Side-chain replacements in a minibinder against a DUF4136 domain-containing protein

The starting design was an 86-residue minibinder with three helices, modelled against a DUF4136 domain-containing protein from Bacteroidota.

Target sequence: MIFKKRARWLISITQFIACGLIAGCGTLGAIGDGIYFSTSKKKLEIAIDSLYSNHPEYKIPAKWNKYNDWSKAGYDFLESRIFYFKSDPEEMYYITFIGDSVALADTSKIAIGIRAVFNEKNITGKWWLAADDLKSKDKERIEKRFDDEIISKLELYTKKKASKKSL

Starting binder: MKKKMTPREIFEEFRKEALEFLEEFKKSGKTIEESSEEFDEAYEKLKNDIVKKFKESGLDISDAYFIVGVIVSFVMEELEFFYKKQ

Modelled complex:
Amino acid sequence: MIFKKRARWLISITQFIACGLIAGCGTLGAIGDGIYFSTSKKKLEIAIDSLYSNHPEYKIPAKWNKYNDWSKAGYDFLESRIFYFKSDPEEMYYITFIGDSVALADTSKIAIGIRAVFNEKNITGKWWLAADDLKSKDKERIEKRFDDEIISKLELYTKKKASKKSL
Amino acid sequence: MKKKMTPREIFEEFRKEALEFLEEFKKSGKTIEESSEEFDEAYEKLKNDIVKKFKESGLDISDAYFIVGVIVSFVMEELEFFYKKQ
């Protein structure tokens, strides 16, 4: 019986894998789709530095420093960046580069993904860590703001168009 | 006897196990659909083992599911490259 698997209406890993290969579905453990640039990790890091220099409003404000506990919790091994949004709603997005050392060393492409979101409603101080912590409307809103405000600037600084497909 | 593990150590151990599973799948010549039960079983085992390691190490269980998702995303990226090179 199908009811011995995960809950009968939850997506199986096989269905999710097939969806990701064919339809470009989001990956498990990411809130949005992986976002690819046809450039190197180093060049994308420089673009992110330029974004912060030109737009310091995306830096974590002092009042939210205590919620940036990823290093203290032992997650320095994830290559990450955090982008803060002051309003509508006030949030910050935890982003990682995607891939192992071989993928990250490939100078022809690099990917990033939204892995977690901290929102002003987080009473316990916990990040939303998975797509199933979010309703579809919130996921769409988060992806749209990231695309509109962050990805657009990274496209400007890298002079490369971003893609939701790995090639 | 049991060693408390950091999130990095748990991630690296189980990323290696997930990649070993993927290599066996590649050698099999089967499609993903033909291997659906093996993928489901591997995912459930991965999830349960990582949750267990997080508990044993005094780490937050919600972070276990986050780490499972990160590992799966790396496996998905590897699978995409494999099929694009076919």

Binder helix 1 rested on target G74, Y75 and F77, and helix 2 lay against target I13, T14, I17 and L21. Helix 3 reached most widely, setting F66 among target W70, L78, R115 and L129, and hydrogen bonding through S73 and E77 to target R115 and Y36, respectively.

All structures and effects on binding here were computational predictions, not measurements. Each step made replacements in the incumbent, the best design up to that point.

Step 1, R15E+F81R, was a large predicted gain for binding. Binder F81 had only grazed target K109, whereas R81 lay against target A103, D106 and K109 and formed a salt bridge with D106. That pairing plausibly outweighed the nearby positive charge of K109. Binder position 15 just brushed target D100 before and after, but the pose shifted and binder L19 and M76 gained contacts, so neither replacement could take sole credit. Both were carried forward.

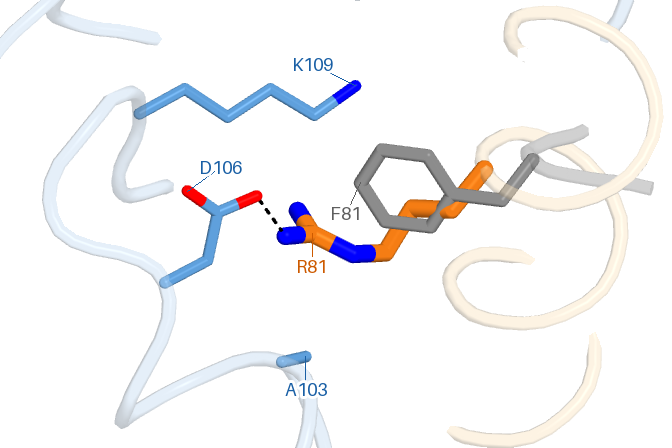
F81R beside target A103, D106 and K109, with the old side chain gray, the new one orange and target residues blue. Dashes in these pictures mark polar contacts in a single prediction; the text counts only contacts that most of the models share.

In step 2, the L19K+E44L mutant honestly looked like a wash in the prediction. Binder L19 had rested on target D100, and K19 made a salt bridge there instead, perhaps gaining little because pairing charges displaces their water. Binder position 44 had no stable contact either way. The incumbent stayed.

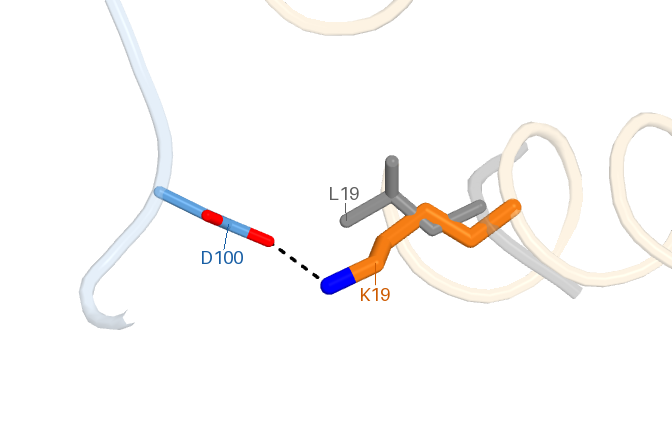
L19K beside target D100.

For step 3, E44L+V70D, the computed binding verdict was strongly unfavorable. Binder V70 had leaned on target R115, and the variant could not be placed reliably. Since E44L had been tolerated in step 2, suspicion fell on D70: even near an arginine, a partly buried carboxylate can be costly.

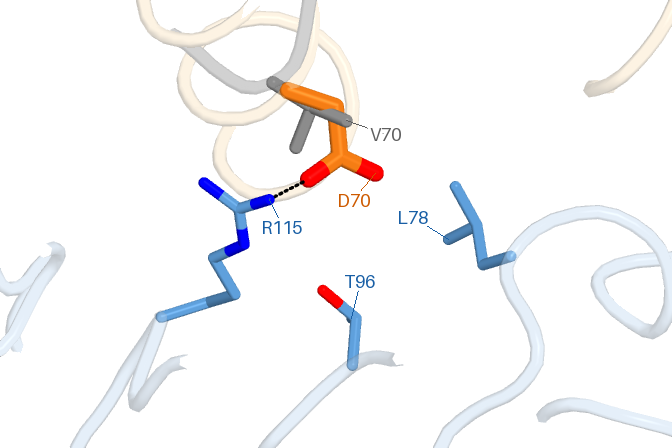
V70D among target L78, T96 and R115.

Step 4, E33H+V70L, was a predicted loss for binding. Binder position 33 had no lasting contact, while L70 met target L78 in place of R115. The hydrogen bond from binder S73 to target R115 disappeared, as did binder F74's contact with target I98. Leucine may have been too large here, despite being nonpolar like valine.

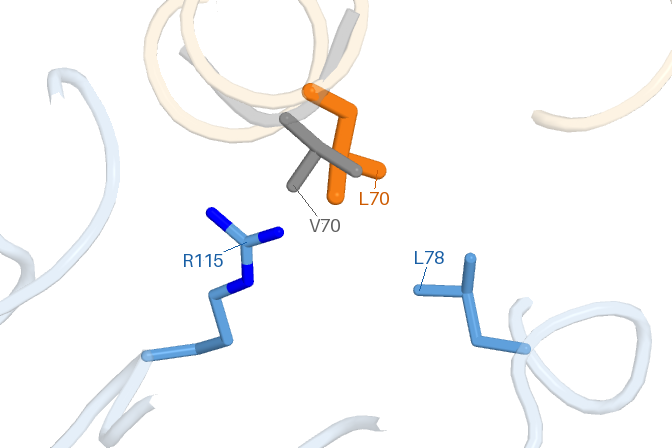
V70L with target L78 and R115.

In step 5, the modelled F11L+F39D mutant looked like a long step backward. Binder F11 had covered target F77, and binder F39 had covered target I17, but no dependable arrangement emerged afterward. Shrinking one hydrophobic contact and putting a charge into another could each have hurt.

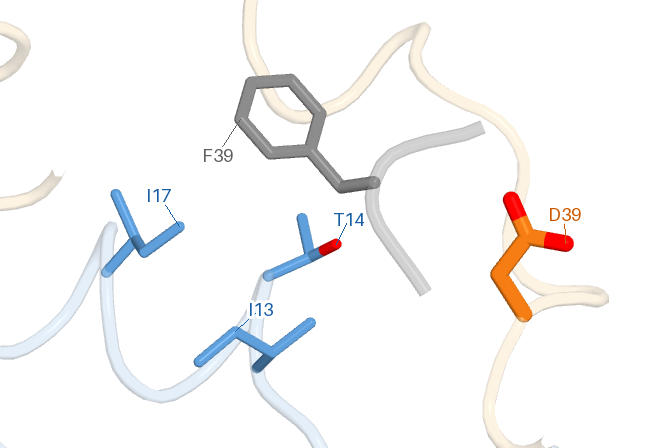
F39D near target I13, T14 and I17, with the variant laid onto the incumbent's pose.

Looking at step 6, V70P+K84E, the predicted verdict was strongly unfavorable. P70 traded target R115 for L78, and E84 gave up a faint touch on target S166. The binder shifted, and its F66 lost target L78 and R115. Proline lacks the backbone hydrogen that a helix needs, so distortion of helix 3 was a likely cause.

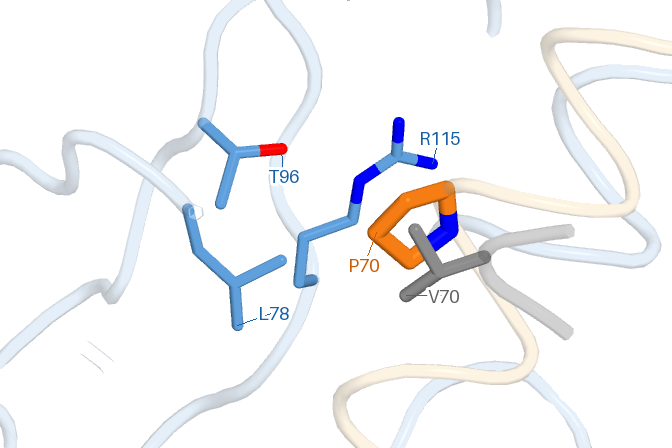
V70P among target L78, T96 and R115.

Step 7, R8L+D63S, was a computed loss for binding. Binder position 8 still lay on target F77, but S63 hardly reached target Y75, which D63 had both pressed against and hydrogen bonded. The pose moved too. The weakened contact offered a reasonable explanation, though R8L could not be excluded.

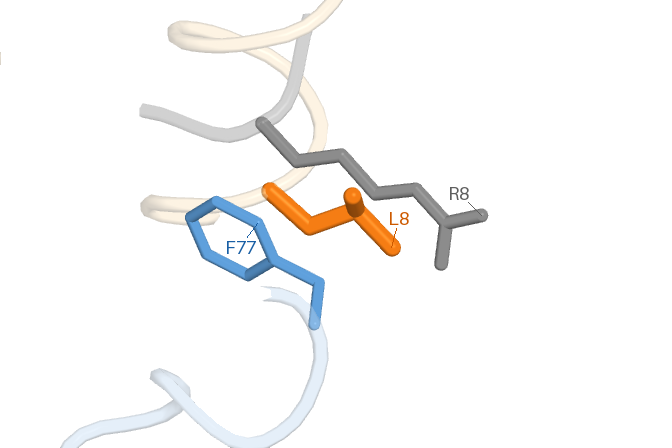
R8L beside target F77.

In step 8, the Y43L+E77Q mutant looked like a setback for predicted binding. Binder Y43 had spanned target I13 and L28, while L43 merely skimmed target I11. Q77 hydrogen bonded to the backbone of target I98, abandoning Y36, and the pose shifted. Losing either the aromatic ring's reach or the bond to Y36 might have been responsible.

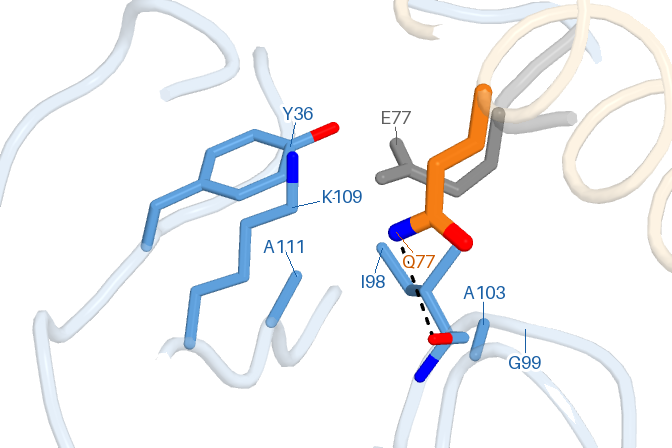
E77Q with nearby target residues, including Y36, I98 and K109.

For step 9, S62M+I67K, the modelled verdict was strongly unfavorable. Binder S62 had grazed target L129, and binder I67 had sat on target Y75. The variant had no trustworthy pose, so crowding by methionine and a charge in a hydrophobic spot remained conjectures. The step 1 design was still the incumbent.

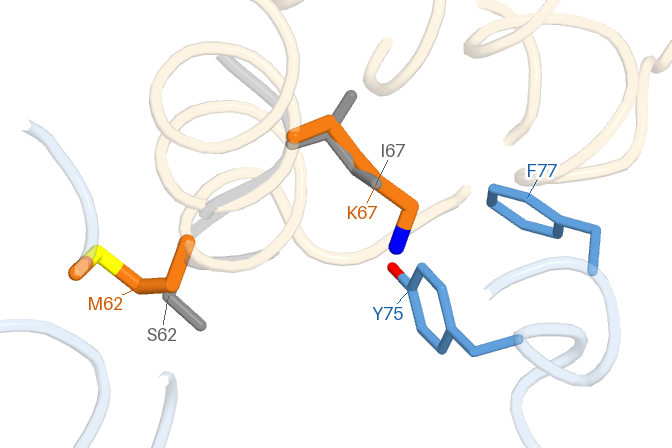
S62M+I67K near target Y75 and F77, with the variant laid onto the incumbent's pose.

Step 10, S36E+D63M, was a predicted gain for binding. M63 surrendered the hydrogen bond to target Y75 but nestled among target W70, Y75 and L129. E36 stayed on target T14 without the backbone hydrogen bond of S36. Together with the serine in step 7, this suggested that position 63 benefited from nonpolar reach, although neither replacement was tested alone. Both entered the incumbent.

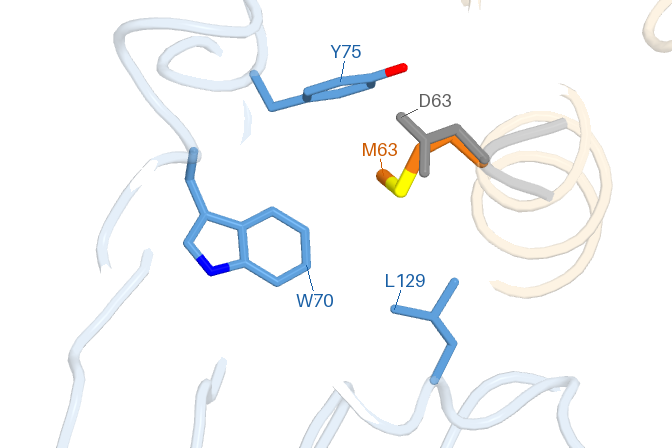
D63M among target W70, Y75 and L129.

In step 11, the F11E+K84W mutant looked like a step backward in the prediction. Binder F11 had contacted target F77 and L78, and E11 kept only F77. W84 added target S166 to the existing L167 contact, but the pose shifted and binder V72 left target L28. An acid facing hydrophobic residues probably cost more than the tryptophan offered.

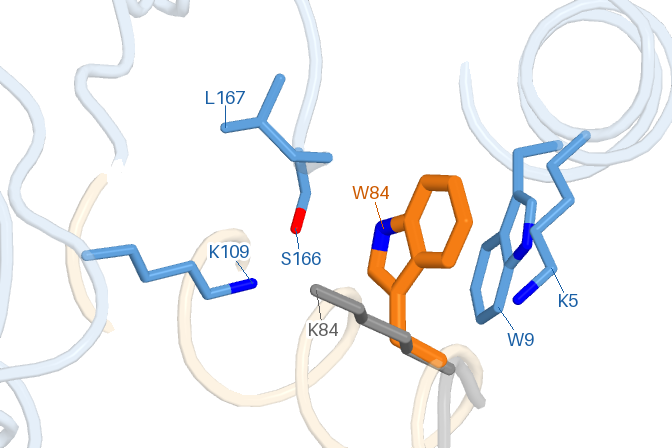
K84W with nearby target residues, including S166 and L167.

Looking at step 12, G69A+F74W, the computed verdict was unfavorable. W74 met the same target residues as F74, namely I98, G99 and D100, and A69, like the glycine, only brushed the target. Binder V72 lost target L28, while binder E77 gained a salt bridge to target K109. These contacts did not clearly explain the result.

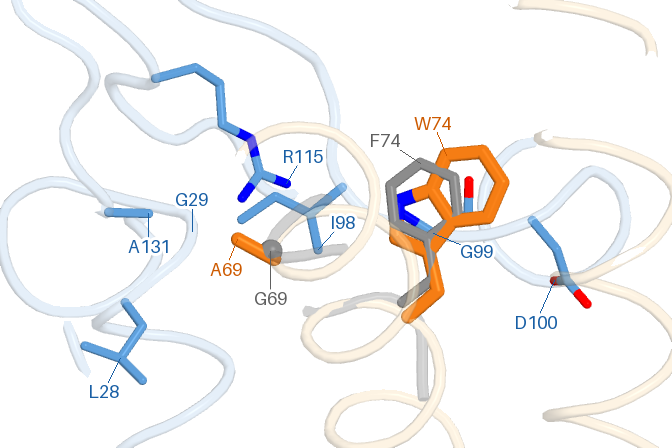
G69A+F74W with target residues including L28, I98, G99, D100 and R115.

Step 13, M76Y+E78K, was predicted to be binding-neutral. K78 turned binder E78's like-charge approach to target D100 into a salt bridge. However, Y76 kept target F16 and lost I17, and in the shifted pose binder E77 lost its hydrogen bond to target Y36. The effects may have cancelled, and the incumbent stayed.

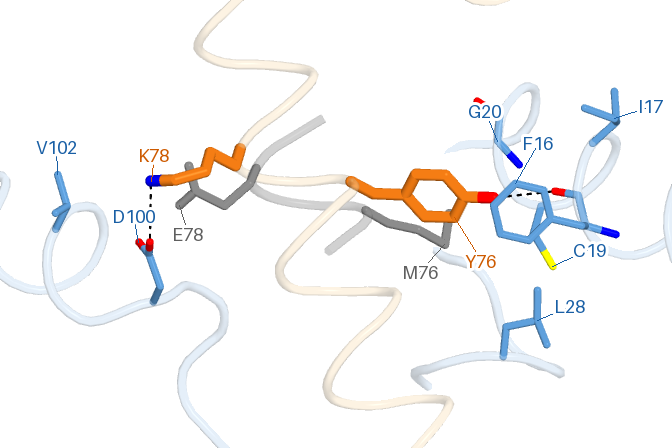
M76Y+E78K with target residues including F16, I17 and D100.

In step 14, the modelled E77F+R81K mutant honestly looked like a step backward. F77 spread over target Y36, I98, A103, K109 and A111 but could not hydrogen bond to Y36. K81 retained the salt bridge to target D106 without arginine's broader packing. Either loss could have outweighed the added nonpolar contact.

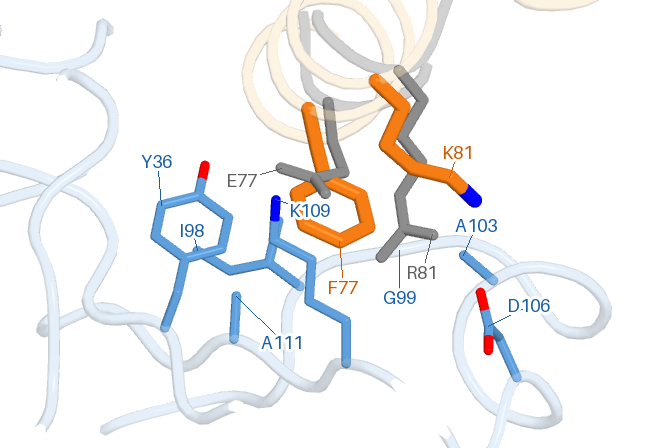
E77F+R81K with target residues including Y36, A103, D106 and K109.

For step 15, E36V+E78R, the predicted binding verdict was neutral. V36 loosened the contact with target T14, while R78 replaced the repulsion at target D100 with a salt bridge and also reached target V102. Once again, a variant pairing a charge with D100 showed no net benefit, and the incumbent stayed.

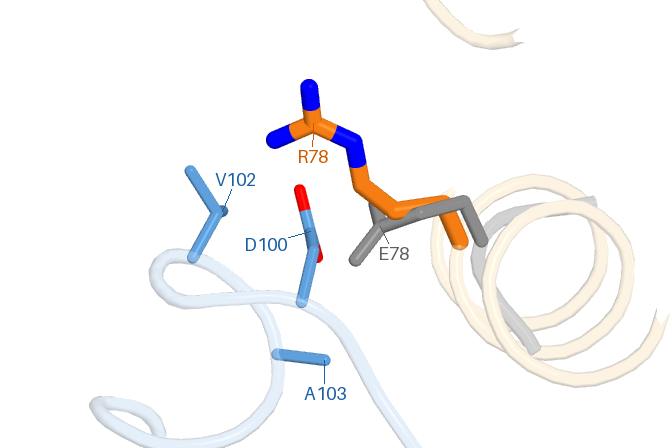
E78R beside target D100, V102 and A103.

The best design overall came from step 10 and carried R15E+S36E+D63M+F81R. Its interface was confidently modelled, and its predicted binding ranked far above that of the start.

Final binder: MKKKMTPREIFEEFEKEALEFLEEFKKSGKTIEESEEEFDEAYEKLKNDIVKKFKESGLDISMAYFIVGVIVSFVMEELERFYKKQ

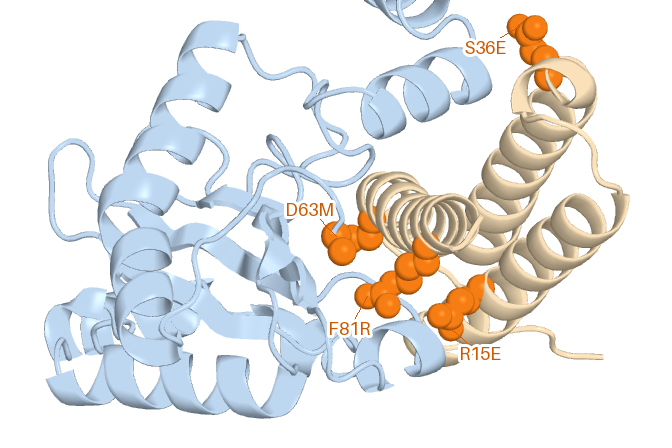
The final complex, with the target pale blue, the binder pale orange and the side chains that differ from the start as orange spheres.

Against this target, the predictions favored an interface carried by binder helix 3: methionine at 63 and phenylalanine at 66 against target W70 and L129, isoleucine at 67 on target Y75, and a compact valine at 70 beside target R115. The favored polar contacts were binder S73 to target R115, binder E77 to target Y36, and binder R81 to target D106. On the other helices, the best designs kept aromatic residues at 11, 39 and 43. Because replacements came in pairs, these individual preferences remained inferences.

The predictions disfavored variants with charges at binder positions 11, 39, 67 or 70, leucine or proline at 70, or extra bulk at 69 and 74 together. New salt bridges to target D100 brought no evident advantage.